Mutating a nanobody against an ArsR family regulator

The target is an ArsR family transcriptional regulator from Alphaproteobacteria.

Target sequence: MDAQSAVSALGALAQEHRLALFRLLVQAGEDGMPAGAIADALGVPNSSLSFHLAQLSKAGLVLQERRHRSIIYRADYGAMNDLLDYLMENCCAGADCGSTPGCAVENPETQPERKSA

Starting nanobody, numbered sequentially along the chain: EVQLVESGGGVVQPGGSLRLSCAASGFTAEKYNVYWYRQAAGIERELIASILPEDETVYVDSVKGRFTISRDNSENTMYLQMNSLRAEDTGLYYCTATELIRSGFRFKPGDRYWGQGTLVTVSS

Backbone model:
Amino acid sequence: MDAQSAVSALGALAQEHRLALFRLLVQAGEDGMPAGAIADALGVPNSSLSFHLAQLSKAGLVLQERRHRSIIYRADYGAMNDLLDYLMENCCAGADCGSTPGCAVENPETQPERKSA
Amino acid sequence: EVQLVESGGGVVQPGGSLRLSCAASGFTAEKYNVYWYRQAAGIERELIASILPEDETVYVDSVKGRFTISRDNSENTMYLQMNSLRAEDTGLYYCTATELIRSGFRFKPGDRYWGQGTLVTVSS
């Protein structure tokens, strides 16, 4: 992923309803959700939802698929993971980055739950 | 081993009701999405309803307002209450489940599990 793609993805997520929408689709898994269910969950009109879905799709964060008589929307996990990898690039480049949860090394307080070989 | 067992299918007249059950066992993760799919003859399986781990319900437009998904956490069982049934609702109804797996900074779709299906026939 390059900087322009990362900016596009971050820009698409930088709106309250689009962020909530994307997080909901991440939770929904590969089965996704139809637009009506998304609108109900977020409490937004279908017209506003269509615009938000278009913005997320243009940024490559949301996929749509026709399944029989329904259009189903899903989060693109590959795109999400690529964005996270881009943001975390060089954070843990072979060194302990300290206490940052996304870059933190193994949790030392829970070592009894993790067994070394 | 994860197992899903559907029950409650049968023959019903148009406008009638049925309640399907999906009993789940053997899950090792705390959070699962459980889904109902149906398959009519000559058509691919289609999502009709689901319930997410936070109890958010999902319905496709063709069943919205007629079907209600619910969960009994004490019995690890999902239900699909089907009202105002139509001939087009005829098909094999599958319960299916998947988990969302977090691996470090990444999310992965978990393994997919299917039940055997329960037949619903809406016929006058």
């Amino acid at each position: 992923m390059d900087a322009q793609s990362a900016v596009s993805a971050l820009g698409a997520l930088a709106q309250e309803h689009r962020l909530a929408l994307f997080r909901l689709l991440v939770q929904a898994g590969e089965d996704g959700m139809p637009a009506g269910a998304i609108a109900d969950a977020l409490g937004v009109p279908n017209s506003s939802l269509s615009f938000h879905l278009a913005q997320l799709s243009k940024a490559g964060l949301v996929l749509q698929e026709r399944r029989h008589r329904s259009i189903i929307y899903r989060a693109d996990y590959g795109a999400m993971n690529d964005l996270l990898d881009y943001l975390m690039e060089n954070c843990c480049a072979g060194a302990d980055c300290g206490s940052t949860p996304g870059c933190a090394v193994e949790n030392p307080e829970t070592q009894p739950e993790r067994k070394s070989a | 081993e994860v197992q899903l067992v559907e029950s409650g299918g049968g023959v019903v007249q148009p406008g009638g009701s049925l309640r399907l059950s999906c009993a789940a066992s053997g899950f090792t993760a705390e959070k699962y999405n459980v889904y109902w799919y149906r398959q009519a003859a000559g058509i691919e399986r289609e999502l009709i309803a689901s319930i997410l781990p936070e109890d958010e319900t999902v319905y496709v437009d063709s069943v919205k307002g007629r079907f209600t998904i619910s969960r009994d956490n004490s019995e690890n069982t999902m239900y699909l209450q089907m009202n105002s049934l139509r001939a087009e609702d005829t098909g094999l109804y599958y319960c299916t489940a998947t988990e969302l797996i977090r691996s470090g900074f990444r999310f992965k779709p978990g393994d997919r599990y299917w039940g055997q299906g329960t037949l619903v026939t809406v016929s006058s």

All structures and binding effects described here come from computer predictions, and none has been measured.

The first step mutates the nanobody's Leu52 to Ser, Val58 to Ile and Phe105 to Trp, and predicted affinity decreases. In the starting design, the CDR2 residues Leu52 and Val58 rest against target Ala28 and Met33 respectively, while Phe105 in CDR3 only grazes the target. The variant cannot be placed reliably, so its contacts are unknown and no single mutation can be blamed. The starting design remains the running best.

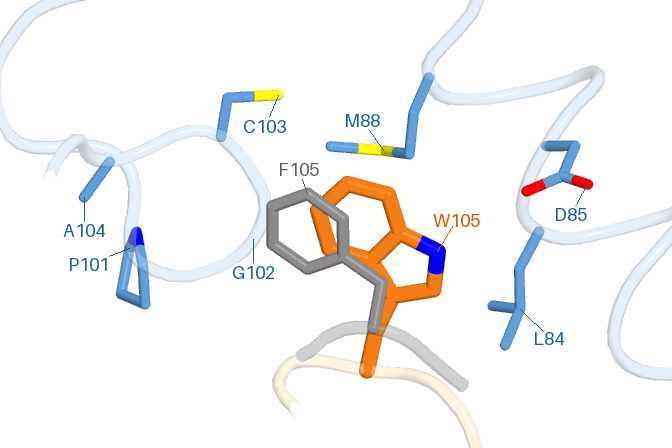
Phe105 to Trp, overlaid on the earlier pose near target Leu84, Asp85 and Met88, with the old side chain gray, the new one orange and target residues blue. These views use one predicted model apiece and draw its polar contacts as dashes; the text follows the consensus of the predictions, so the two can differ.

Mutating Tyr35 to Phe is predicted to weaken binding greatly. This CDR1 tyrosine hydrogen-bonds to the backbone of target Ala28 and lies against target Asp31. Phenylalanine keeps the ring and lacks only the hydroxyl, which suggests that the hydrogen bond matters, although the variant has no dependable pose to confirm it. Tyr35 stays.

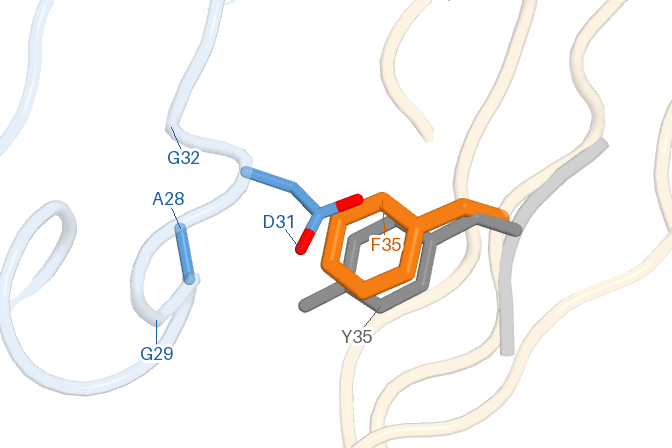
Tyr35 to Phe, overlaid on the earlier pose beside target Ala28 and Asp31.

With Leu100 to Phe and Phe107 to Lys, both in CDR3, computed binding goes down. Leu100 normally touches target Val26 and Tyr77, and Phe107 covers target Tyr77 and Met80. A bulkier ring or a new charge may suit this largely hydrophobic patch poorly, but the variant's placement is uncertain and the effects cannot be separated. Both mutations are dropped.

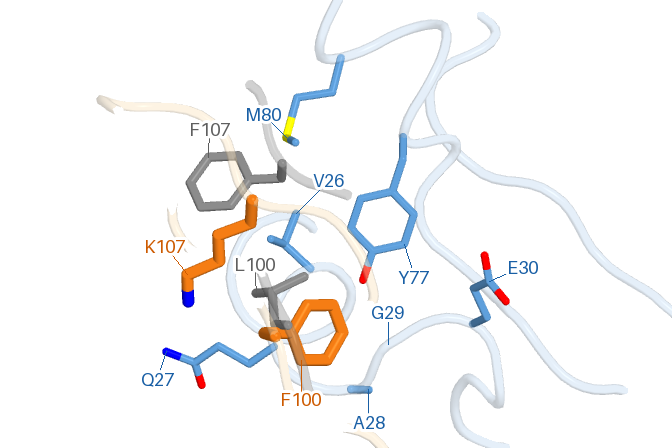
Leu100 to Phe and Phe107 to Lys near target Val26, Tyr77 and Met80.

Changing Phe107 to Gln alone leaves predicted binding essentially unchanged. The packing against target Tyr77 and Met80 disappears, while the hydrogen bond from the residue's own backbone to target Asn81 persists. The ring therefore seems dispensable, and a main-chain bond can survive a change of side chain. The running best keeps Phe107.

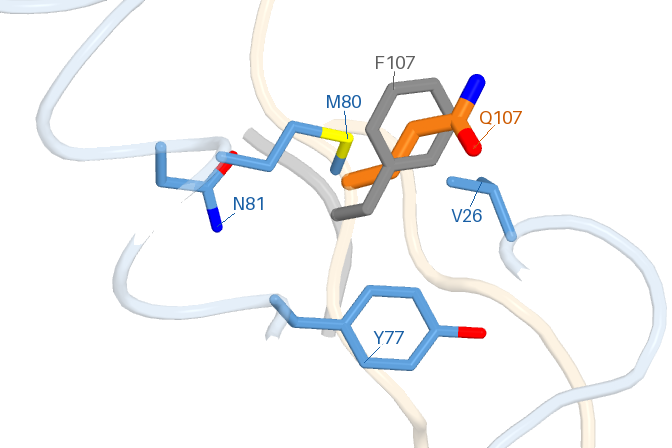
Phe107 to Gln beside target Tyr77, Met80 and Asn81.

The next step mutates Arg112 to Thr, and predicted affinity decreases sharply. This CDR3 arginine forms a salt bridge with target Asp31, which a short, neutral threonine cannot replace. No trustworthy pose emerges for the variant, but losing that charge pairing is the likely cause. Arg112 is retained.

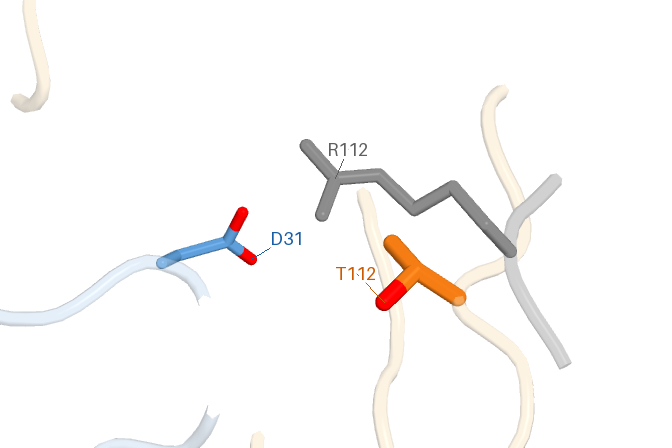
Arg112 to Thr next to target Asp31.

Mutating Pro109 to Arg makes little difference to computed binding. The CDR3 proline sits against target Glu30, and arginine preserves that contact while adding a salt bridge to it. A new ion pair need not pay off, perhaps because stripping water from the charges and ordering a flexible side chain offset the attraction. The mutation is not carried forward.

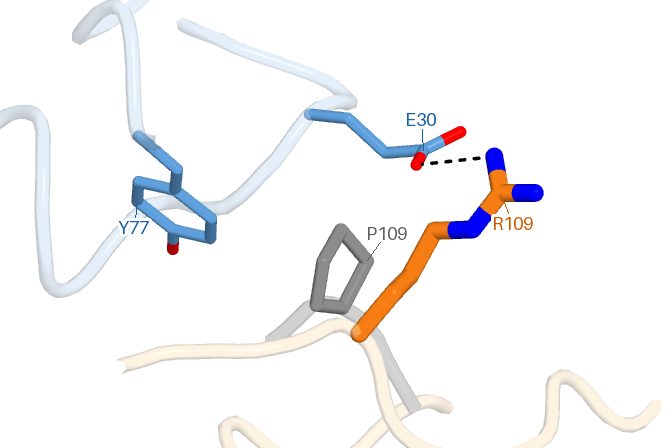
Pro109 to Arg with target Glu30 and Tyr77.

Changing Tyr35 to Lys is predicted to impair binding. Lysine could in principle pair with target Asp31, but it lacks the ring that lies against that residue and the rigidly held hydroxyl that reaches the backbone of target Ala28. The new contacts cannot be assigned with confidence. Positive charge appears to be no substitute for the tyrosine, which stays.

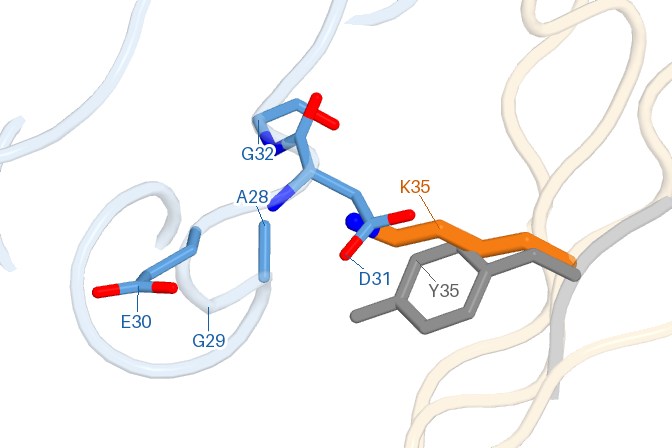
Tyr35 to Lys, overlaid on the earlier pose near target Ala28, Glu30 and Asp31.

After mutation of Leu100 to Ser, predicted binding is about the same. Leucine's packing against target Val26 and Tyr77 gives way to a hydrogen bond with that tyrosine, and the binder's Phe107 picks up contacts with target Val26 and Leu84. These gains may balance the lost hydrophobic surface. The starting design is still the running best.

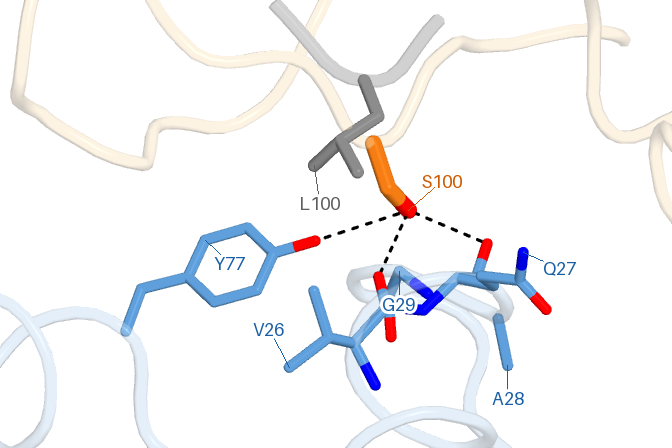
Leu100 to Ser near target Val26 and Tyr77.

The next step mutates Pro109 to Ile, and predicted affinity increases. Where proline touches only target Glu30, isoleucine also reaches target Gly29 and Tyr77, and the binder's Arg112 gains a salt bridge to target Glu30. The branched hydrocarbon plausibly fills the space between the target's loop and helix, which arginine at this position does not span. This variant becomes the running best.

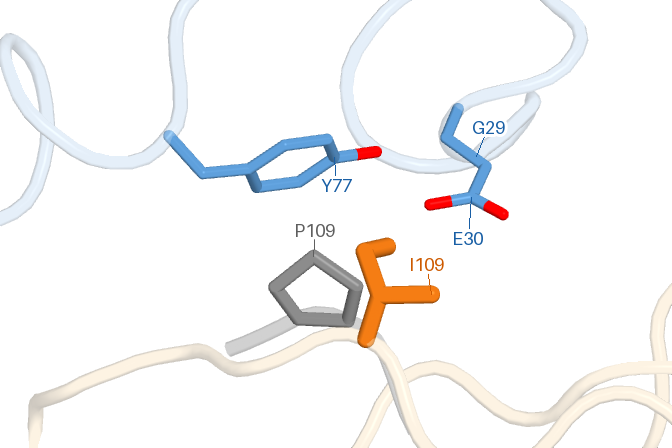
Pro109 to Ile among target Gly29, Glu30 and Tyr77.

Together, Glu56 to Ile and Phe105 to Tyr are predicted to strengthen binding. In CDR2, Glu56 hardly reaches the target, whereas isoleucine settles against the similarly nonpolar target Leu24. In the running best, Phe105 touches target Met88 and Cys97; tyrosine lies along the target helix at Leu84, Asp85 and Met88 and hydrogen-bonds to Asp85. The binder's framework Glu46 loses contact with target His68. Either mutation could account for the gain, and both are carried forward.

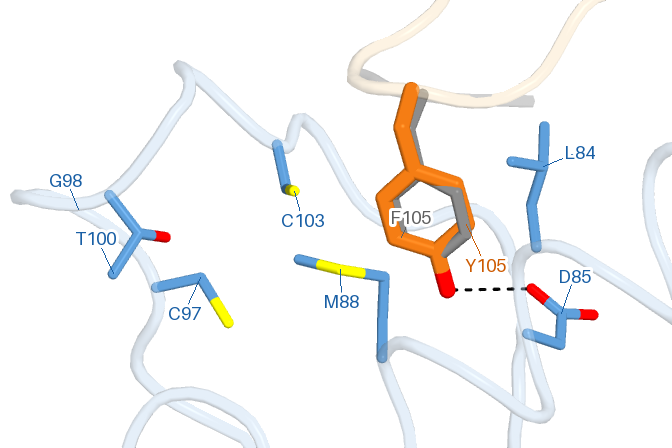
Phe105 to Tyr near target Leu84, Asp85, Met88 and Cys97.

With Leu100 to Thr, Arg106 to Tyr and Phe107 to Tyr, predicted binding is reduced. Thr100 hydrogen-bonds to target Tyr77 but no longer touches target Val26, and Tyr107 keeps the backbone bond to target Asn81. At position 106, a salt bridge with target Asp85 becomes a neutral hydrogen bond, and the neighbouring Tyr105 loses its own hold on that aspartate. Disruption around target Asp85 is a reasonable explanation, though no mutation is tested alone. All three are discarded.

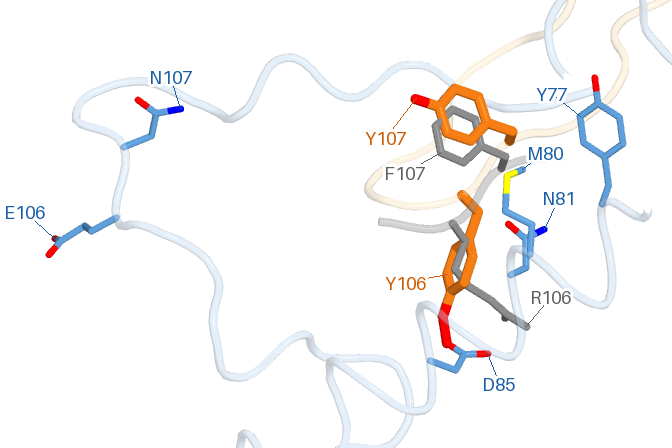
Arg106 to Tyr and Phe107 to Tyr beside target Tyr77, Met80, Asn81 and Asp85.

Mutating Asp55 to Gly leaves predicted affinity roughly level. Neither residue at this CDR2 position makes a lasting contact with the target. The adjacent Ile56 slips off target Leu24 with no evident cost, hinting that this contact contributes little. The running best keeps Asp55.

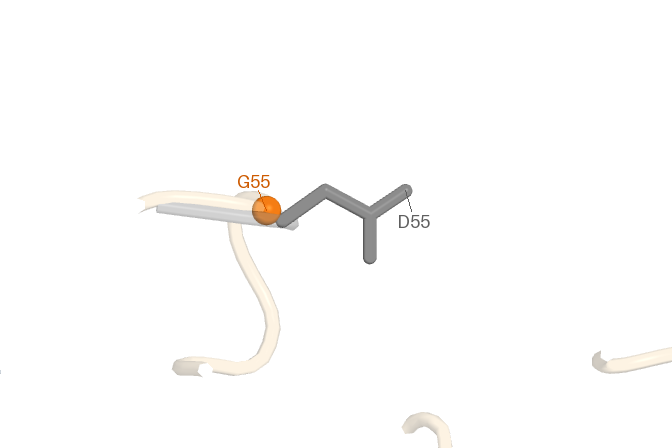
Asp55 to Gly, with no target residue close enough to be drawn.

The next step combines the binder mutations Glu30 to Ser, Glu54 to Ser and Phe107 to Ile, and computed binding goes up. Position 30 in CDR1 makes no stable contact before or after. Glu54 only brushes target Gln27, while the smaller serine hydrogen-bonds to it through both backbone and side chain. Ile107 keeps the contact with target Met80 and the backbone bond to target Asn81, and also touches target Tyr77. Elsewhere, the binder's Tyr35 gains a bond to the backbone of target Gly32, and its Leu100 leaves target Val26 and Tyr77. Removing two negative charges may also help near an acidic surface. The credit cannot be divided, and all three mutations enter the running best.

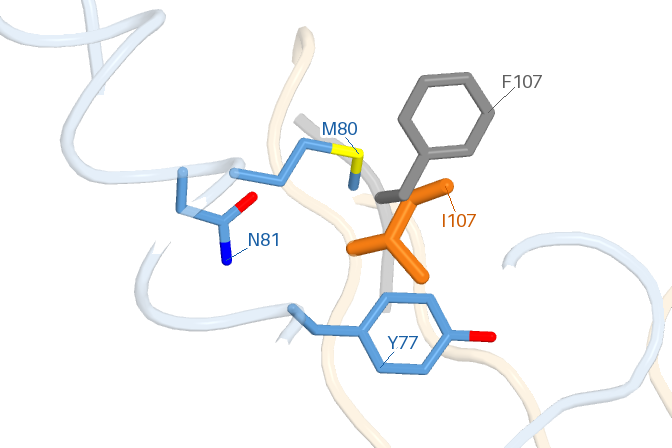
Phe107 to Ile with target Tyr77, Met80 and Asn81.

Mutating Phe27 to His, Leu52 to Asn and Tyr105 to Arg is predicted to impair binding severely. Binder position 27 has no consistent target contact in either form. Asn52 trades leucine's packing against target Gln27 and Ala28 for a hydrogen bond to the Gln27 backbone. Arg105 still touches target Met88 and pairs with target Asp96, but gives up target Leu84 and Asp85. The binder's Asn33 also loses its bonds to the backbone of target Gln27 and Ala28, and a Tyr35 bond shifts from target Gly32 to Glu30. Disturbing both regions at once may explain the size of the drop. The variant is set aside.

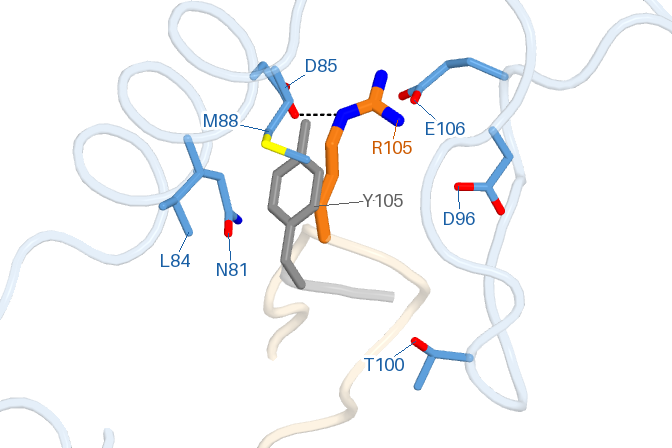
Tyr105 to Arg near target Leu84, Asp85, Met88 and Asp96.

With Tyr32 to Trp and Ile109 to Trp, predicted affinity decreases. Neither side chain at CDR1 position 32 engages the target steadily. Trp109 retains isoleucine's contacts with target Glu30 and Tyr77 and touches target Gly29, but the binder's Arg112 loses its salt bridge to Glu30. Bonds from the binder's Tyr35 and Glu44 to the backbone of target Gly32 and His68 also disappear. The large indole may nudge the nanobody out of position, although Trp32 could contribute indirectly. Neither is kept.

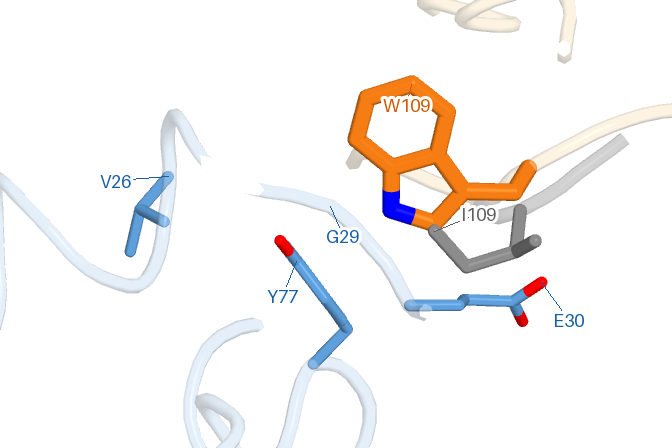
Ile109 to Trp among target Val26, Gly29, Glu30 and Tyr77.

Pairing Arg102 to Phe with Ile109 to Leu makes computed binding go down. Position 102 in CDR3 has no persistent target contact either way, and leucine touches target Glu30 and Tyr77 just as isoleucine does, so the local contacts do not explain the result. Farther away, the binder's Tyr35, Glu44 and Ser54 lose hydrogen bonds while its Val58 and Leu100 gain packing, which may reflect a small shift in pose. The running best stands.

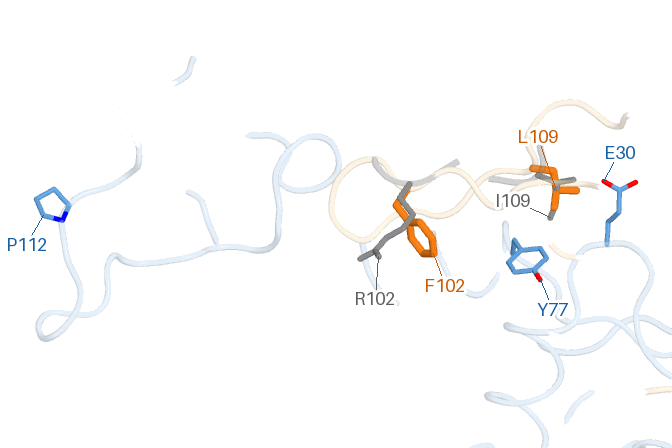
Arg102 to Phe and Ile109 to Leu with target Glu30, Tyr77 and Pro112.

After mutation of Arg102 to Val, Tyr105 to Asn and Arg106 to Asn, predicted binding is greatly reduced. Val102, like the arginine, finds no steady partner. Asn105 still hydrogen-bonds to target Asp85 but lacks the ring's packing along target Leu84, Asp85 and Met88. Asn106 keeps touching target Asn81 and loses the salt bridge to Asp85, and the binder's Tyr35 and Ser54 again lose hydrogen bonds. Small polar groups seem unable to replace aromatic surface and charge on this helix. These mutations are rejected.

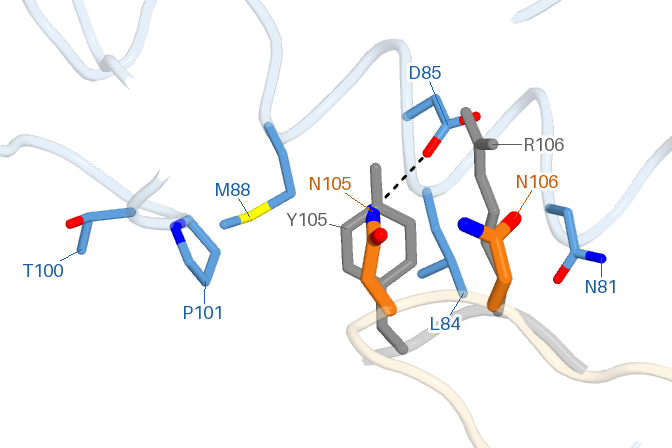
Tyr105 to Asn and Arg106 to Asn beside target Asn81, Leu84, Asp85 and Met88.

The best design overall carries Glu30 to Ser, Glu54 to Ser, Glu56 to Ile, Phe105 to Tyr, Phe107 to Ile and Pro109 to Ile. Its predicted binding is much improved over the start, and its interface is modelled with moderate confidence.

Final sequence: EVQLVESGGGVVQPGGSLRLSCAASGFTASKYNVYWYRQAAGIERELIASILPSDITVYVDSVKGRFTISRDNSENTMYLQMNSLRAEDTGLYYCTATELIRSGYRIKIGDRYWGQGTLVTVSS

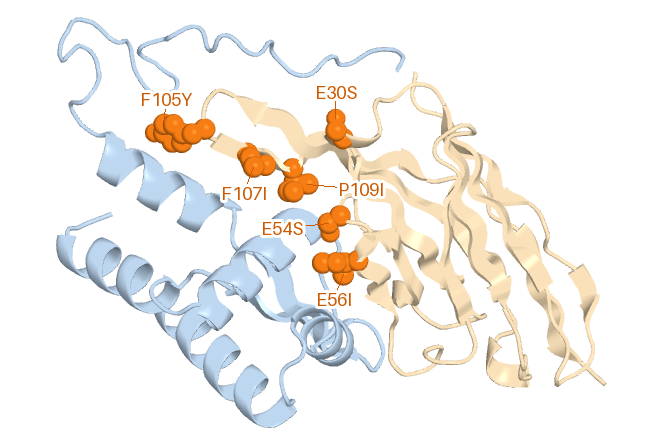
The final complex, with the target pale blue, the binder pale orange and the side chains that differ from the start as orange spheres.

The predictions favor a binder that grips the target's Gln27 to Gly32 stretch with hydrogen bonds and complementary charge. The clearest needs are the binder's Tyr35, whose hydroxyl reaches the target backbone, and Arg112, which pairs with target Glu30 and Asp31. Isoleucine at binder position 109, spanning target Glu30 and Tyr77, is the only gain traced to a single mutation. The binder's Asn33, Tyr37 and Lys64 add polar contacts, though none is tested by mutation.

Along the target helix from Tyr77 to Met88, the predictions favor a hydroxyl-bearing ring at binder position 105, a positive charge at 106 and a compact hydrophobic residue at 107. In CDR2, they favor Leu52 and a small polar Ser54 near target Gln27, with Ile56 a less certain contributor. These preferences all rest on combined mutations. Binder positions 55, 100 and 107 each tolerate a substantial single change.

The changes to avoid are replacing the binder's Tyr35, removing the charge at 112 and, probably, disturbing the contacts around target Asp85 or putting tryptophan or leucine at binder position 109. An added contact is not enough to raise predicted affinity, especially when existing hydrogen bonds and salt bridges are lost along the way.